Substitutions in a nanobody against a DUF1415 domain-containing protein

An acidic surface poses a chemical problem: its carboxylates are well solvated, and a binder that covers them must replace the lost water with suitable charges or hydrogen bonds. The site on this bacterial DUF1415 domain-containing protein was such a surface, mostly helical, with aspartates set among hydrophobic side chains. Every structure and binding effect described here was computed rather than measured.

Target sequence: MEADQIIAQTKSWVKDIVIGLNFCPFANKEFINETIRYVVDDSDDFEINLTTFLTELHFLDKSEFETSLLIFPESYSDFQDYLDLVDTANDILLEFGYEGVYQIASFHPEYRFEHTKKEDAANYTNRSPYPMLHIIREASLEKAISSYENVDKIPENNEKLAREKGIKFFETILQNIKKQ

Starting nanobody: QVQLVESGGGSVQAGGSLRLSCVASGDIDSISVMGWFRQAPGKEREGVAALRLRRGITYYADSVKGRFTVSLDNAKNTVYLQMNSLKPEDTALYYCAARGYGSGSGYTPESMNYWGQGTQVTVSA

Predicted complex (target, then binder):
Amino acid sequence: MEADQIIAQTKSWVKDIVIGLNFCPFANKEFINETIRYVVDDSDDFEINLTTFLTELHFLDKSEFETSLLIFPESYSDFQDYLDLVDTANDILLEFGYEGVYQIASFHPEYRFEHTKKEDAANYTNRSPYPMLHIIREASLEKAISSYENVDKIPENNEKLAREKGIKFFETILQNIKKQ
Amino acid sequence: QVQLVESGGGSVQAGGSLRLSCVASGDIDSISVMGWFRQAPGKEREGVAALRLRRGITYYADSVKGRFTVSLDNAKNTVYLQMNSLKPEDTALYYCAARGYGSGSGYTPESMNYWGQGTQVTVSA
């Protein structure tokens, strides 16, 4: 599958689910302004995937892009394998002095919150078309949070809305996205 | 729930060797990292060596690189620390530690969820 198709599918997910259901109230501005960087890493080599991640951190240091989505269409289908990638990427943040500068948000097709069962519709707040790492600027997040009331309620409200919509709602949208 | 039991500590002369063992039991499929830490009298606990279990990636403190080797026996759920060319400054209480997926980063004491009771290593001049 071509990188452009994967990016188009990811943009559809951001628009229709993340923004469309207001799972991230701060995402619409970045989506409209085209300040989200989409990077496809189709390698199945763990060291190459980590190099891509580190390179993206260095790129963001010198870039006007607000944030990056690093997409792994050919690897990390196993959720524990994906979590190992996330943990290792966080180790890289520490090692290279990026703690407090960037943070990672996790998205995966089989995402499961620790407090939920696999079948809980709440998990769809973080179930993406592909395994991916969302690289977020700490400074941008702090700025966005300072102007938003009830930030602490966002995860709870998202889980509630996802459960109200139900699994079938999300499965239909995600299936349509993957057909395009 | 994971339990860690260390063994293999003891006394040796400088230049000698020891092999530490850590047997893991309980919910071991949930564990992503196992490693070795040490604490000398009057000092803070520090990382010595660690292993990411799924991919076999190793970490070593600079003070032990080339002398210590961490390894895993999956069949026995046991992590080993082979300590060669031991020095008096390696004298410490050695702990096995572990953490689960998504529960921390780095190889510091603060990043670990489970700890053994420790095994004493004493290296005489």

Residues are numbered sequentially along each chain, not by an antibody scheme. In the starting model, the binder's Arg52, Arg54 and Arg55 in CDR2 and Arg99 in CDR3 formed salt bridges across target Asp78, Asp81, Asp84, Asp87 and Asp91. Binder Ile57 rested on target Phe46, and binder Tyr101 lay against target Gln80, Leu83 and Asp84. Each mutant was built from, and compared with, the best design so far, called the template.

1. With p.Ser32Arg, the predicted hold of the binder on the target loosened. Ser32, in CDR1, had only grazed target Asp87, and the mutant could not be placed reliably on the target. A cation beside an aspartate looks attractive, but arginine may have been too long for the space. The starting design remained the template.

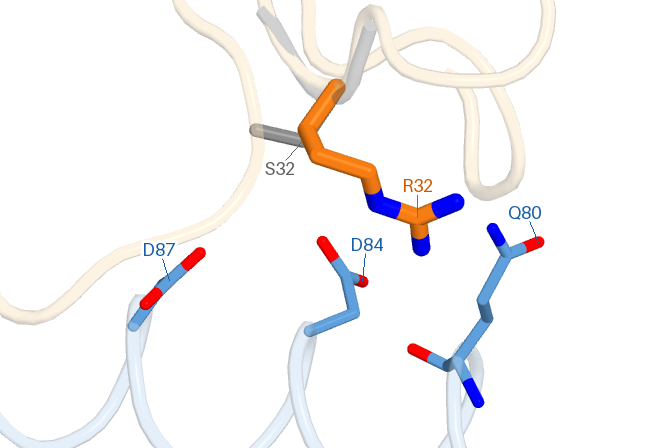
The p.Ser32Arg mutant laid onto the template's pose, with the old side chain in gray, the new one in orange, and target Gln80, Asp84 and Asp87 in blue. Dashes in these pictures mark polar contacts in a single prediction; some don't hold up in repeat predictions, and the text doesn't count them.

2. The p.Ser32Lys mutant was predicted to lose a great deal of affinity. Serine's slight contact with target Asp87 again gave way to an uncertain binding mode. The failure of both long cations suggested that nearby negative charge was not enough to make this position suit them, and serine stayed.

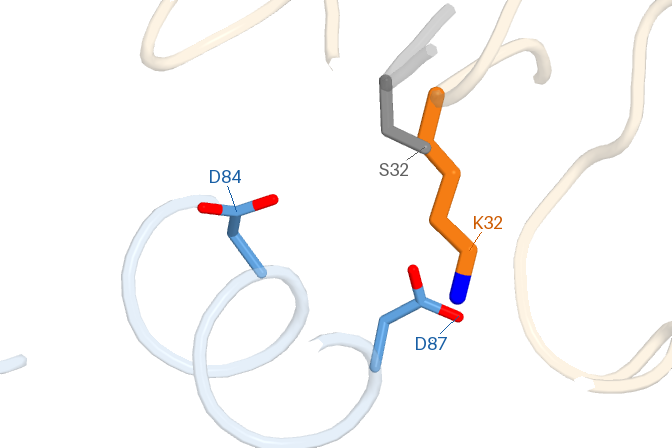
The p.Ser32Lys substitution beside target Asp84 and Asp87.

3. When the binder took on p.Ser105Gly, the computed result was a loss of binding. Ser105, in CDR3, had rested against target Asn90, whereas the mutant yielded no trustworthy complex. Glycine removes the side chain and frees the backbone, and either effect could have been costly. The substitution was dropped.

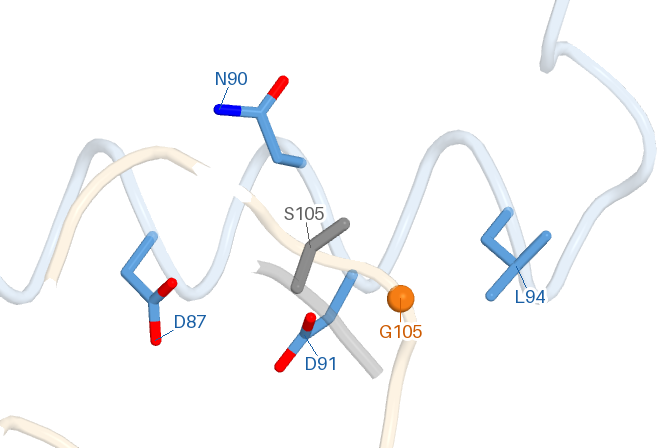
The p.Ser105Gly substitution with target Asp87, Asn90, Asp91 and Leu94.

4. Here is what p.Leu53Val did to this binder: it raised the predicted affinity. Neither side chain at this CDR2 position kept a steady contact with the target, but the interface shifted elsewhere. Binder Ser32 gained a hydrogen bond and binder Arg99 a salt bridge, both to target Asp87, while binder Arg52 settled against target Thr88. In exchange, binder Arg55 lost its salt bridge to target Asp81, binder Tyr101 left target Gln80, and binder Gly102 lost its backbone hydrogen bond to target Asp87. The shorter, β-branched valine probably acted indirectly, by adjusting how the loops sat. This mutant became the template.

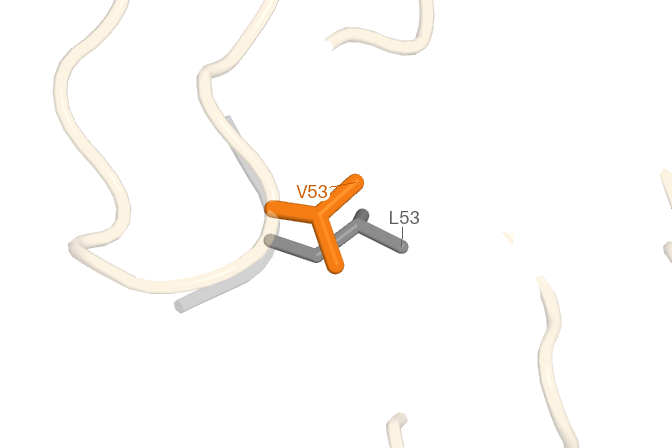
The p.Leu53Val substitution, with no target residue close enough to be drawn.

5. With p.Arg55Tyr, the modelled grip on the target weakened sharply. This CDR2 arginine had both leaned on target Phe46 and paired with target Asp84, and no dependable arrangement emerged for the mutant. Tyrosine can pack against an aromatic ring but cannot supply a positive charge, which was the likely shortfall. Arginine was retained.

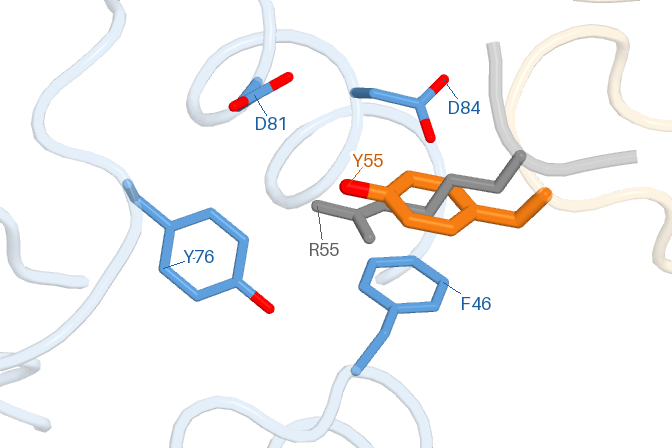
The p.Arg55Tyr substitution among target Phe46, Tyr76, Asp81 and Asp84.

6. The p.Arg52Gly mutant lost much of its computed affinity and was discarded. From CDR2, Arg52 had formed salt bridges with target Asp84, Asp87 and Asp91 and hydrogen-bonded to target Thr88. Without it, the binder had no convincing placement. A guanidinium group reaching across successive helical turns appeared to be a central anchor.

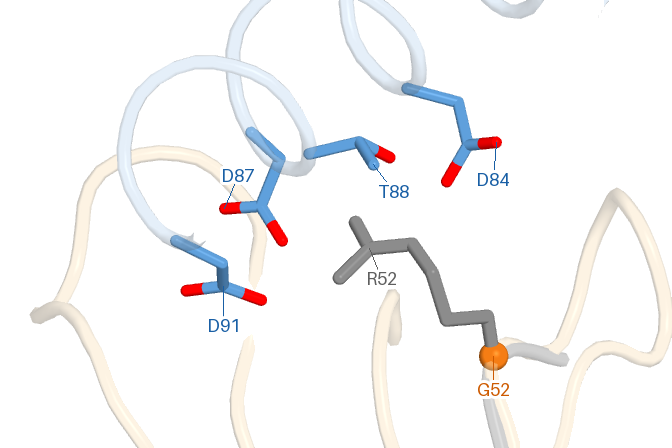
The p.Arg52Gly mutant laid onto the template's pose, with target Asp84, Asp87, Thr88 and Asp91.

7. When the binder took on p.Ser105Leu, the result was a large predicted loss of binding. In this template, Ser105 only brushed target Asn90, Asp91 and Leu94, and the leucine mutant could not be positioned with confidence. Since glycine had also fared poorly, the position seemed to prefer a small polar side chain. Serine was kept.

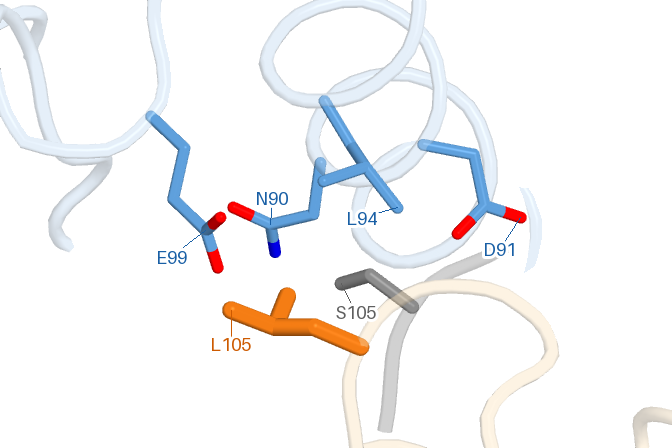
The p.Ser105Leu substitution near target Asn90, Asp91, Leu94 and Glu99.

8. Here is what p.Ile57Trp did: it left the predicted affinity about the same. Isoleucine at this CDR2 position had touched target Phe46, and tryptophan kept that contact while extending to target Glu47 and Leu50. There was evidently room for a large ring, but the wider contact brought no clear benefit, so the template kept isoleucine.

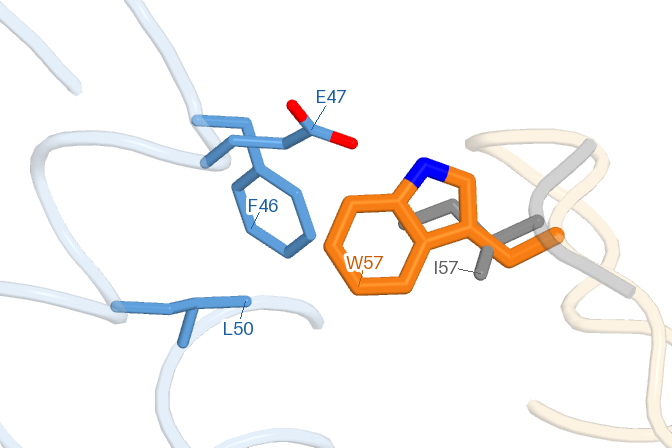
The p.Ile57Trp substitution with target Phe46, Glu47 and Leu50.

9. With p.Gly102Leu, the computed hold on the target was essentially unchanged. The CDR3 glycine had made only glancing contact with target Asp87. Leucine lay against target Leu83 and Val86, and its backbone hydrogen-bonded to target Asp87. These contacts did not explain the lack of a gain, although the cost of fitting a side chain into the loop may have offset them. The substitution was not carried forward.

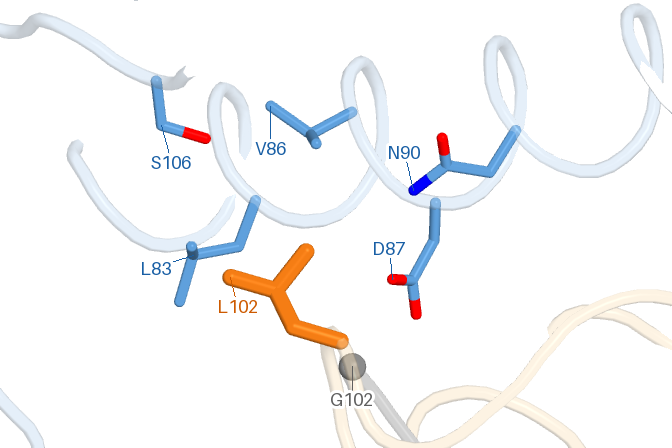
The p.Gly102Leu substitution with target Leu83, Val86, Asp87 and Asn90.

10. The p.Tyr101Phe mutant suffered a steep drop in predicted affinity. Tyr101, in CDR3, had lain across target Leu83, Asp84 and Asp87, but with phenylalanine the complex became uncertain. Only a hydroxyl had been removed, which suggested that a ring among these carboxylates needed a polar tip. Tyrosine stayed.

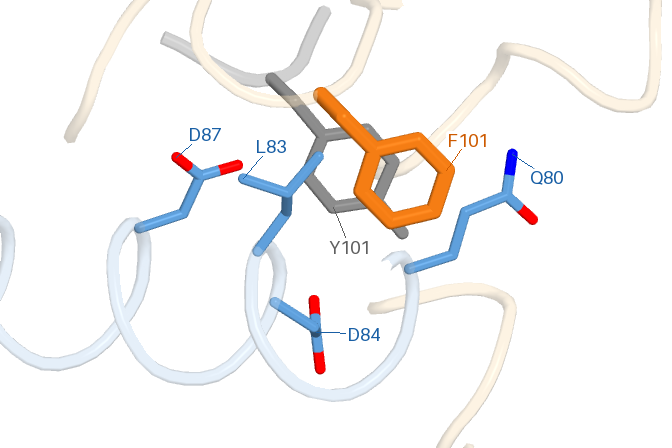
The p.Tyr101Phe substitution beside target Gln80, Leu83, Asp84 and Asp87.

11. Giving the binder p.Val33Met resulted in weaker modelled binding. The CDR1 valine had scarcely reached target Asp87, and methionine made an equally faint contact with target Asp91. So small a difference did not account for the loss, though the longer side chain might have disturbed neighbouring loops. The template was unchanged.

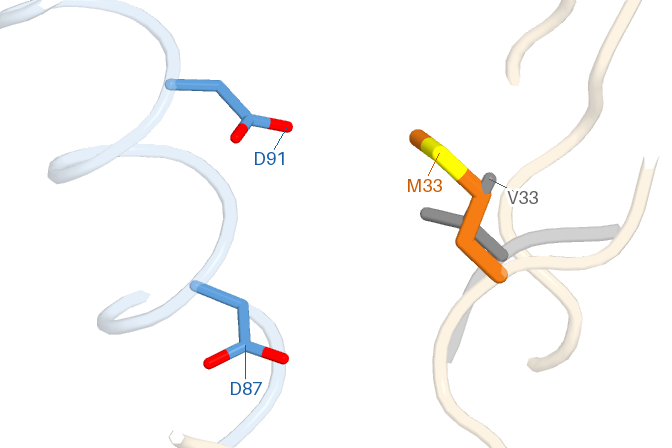
The p.Val33Met substitution near target Asp87 and Asp91.

12. Here is what p.Gly106Asn did: it greatly lowered the expected affinity. The backbone of this CDR3 glycine had hydrogen-bonded to target Asp91, and the mutant found no well-defined seat on the target. Glycine permits close approach and unusual backbone angles, either of which that bond may have required. Glycine was retained.

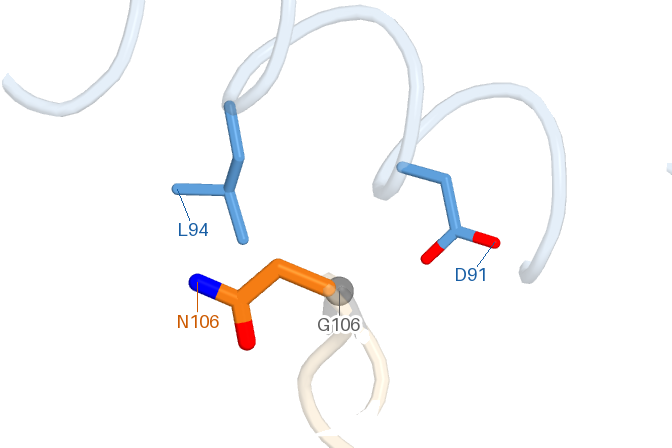
The p.Gly106Asn substitution with target Asp91 and Leu94.

13. With p.Gly100Ala, the predicted hold on the target tightened. Both glycine and alanine at this CDR3 position merely skimmed target Asp87, but the adjacent binder Tyr101 gained a hydrogen bond to target Asp84. The added methyl group plausibly restrained the loop and oriented the tyrosine, a reading consistent with the earlier cost of removing its hydroxyl. This mutant, which also carried valine at position 53, became the template.

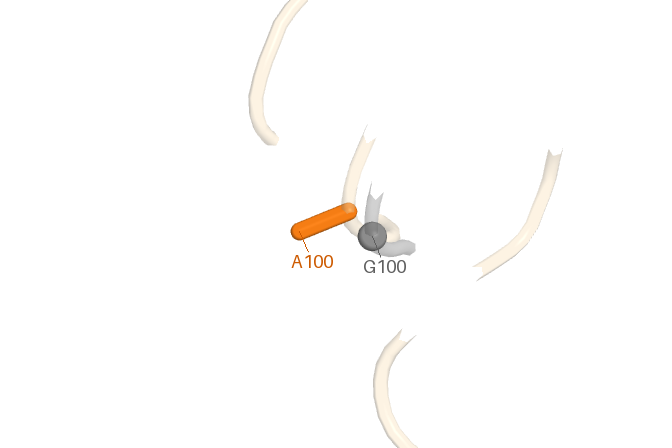
The p.Gly100Ala substitution, with no target residue near enough to be shown.

14. The p.Arg55Phe mutant was computed to bind far more weakly and was set aside. Phenylalanine preserved the contact with target Phe46 and lay against target Asp81 and Asp84, but the salt bridge to Asp84 vanished, as did the hydrogen bond from binder Tyr101 to that residue. As with tyrosine at position 55, an aromatic ring seemed unable to replace the charge.

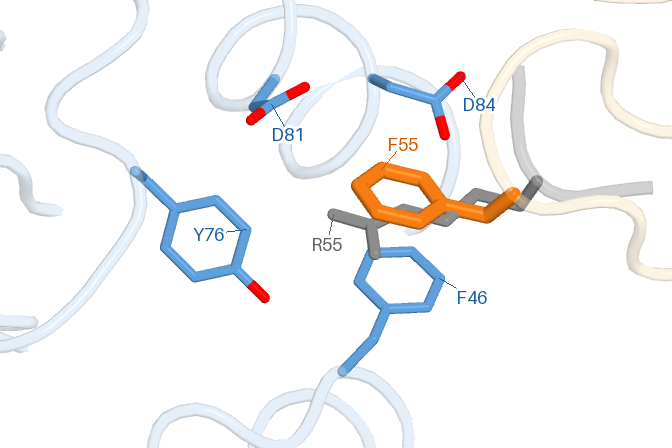
The p.Arg55Phe substitution among target Phe46, Tyr76, Asp81 and Asp84.

15. When the binder took on p.Arg99Lys, the predicted result was a severe loss of binding. Lysine kept this CDR3 position's salt bridges to target Asp87 and Asp91, and binder Ser105 gained a hydrogen bond to the backbone of target Asn90. However, binder Tyr101 lost its hydrogen bond to target Asp84. Charge alone was apparently insufficient, and arginine's flat guanidinium may have organized the loop better. Arginine stayed.

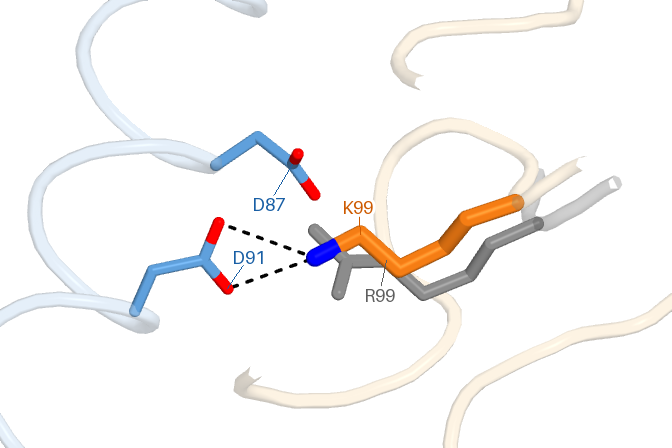
The p.Arg99Lys substitution beside target Asp87 and Asp91.

The best design overall was p.Leu53Val + p.Gly100Ala. It was predicted to bind far better than the starting nanobody, although confidence in its modelled interface was only moderate.

Final sequence: QVQLVESGGGSVQAGGSLRLSCVASGDIDSISVMGWFRQAPGKEREGVAALRVRRGITYYADSVKGRFTVSLDNAKNTVYLQMNSLKPEDTALYYCAARAYGSGSGYTPESMNYWGQGTQVTVSA

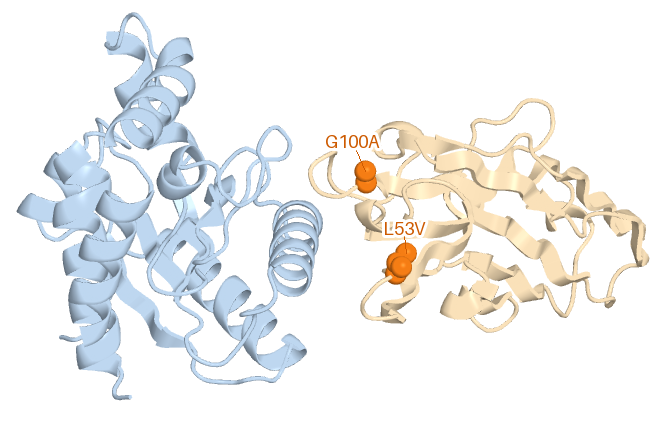
The whole final complex, with the target in pale blue, the binder in pale orange, and the side chains that differ from the start as orange spheres.

Against this target, the predictions favored arginines facing the aspartates: binder Arg52 against target Asp84, Asp87 and Asp91, binder Arg55 against target Asp84 and Phe46, and binder Arg99 against target Asp87 and Asp91. Binder Arg54 paired with target Asp78 and Asp81 but was never varied. Around these charges, the preferred binder residues were tyrosine at 101, glycine at 106, valine at 33, and small polar serines at 32 and 105.

The predictions disfavored replacing the tested arginines, even with lysine at 99, as well as adding long cations at 32 or removing the hydroxyl at 101. Extra hydrophobic bulk at binder positions 57 and 102 was tolerated without clear reward. The computed gains came from valine at 53 and alanine at 100, small changes that made little or no target contact and appeared to position their neighbours better.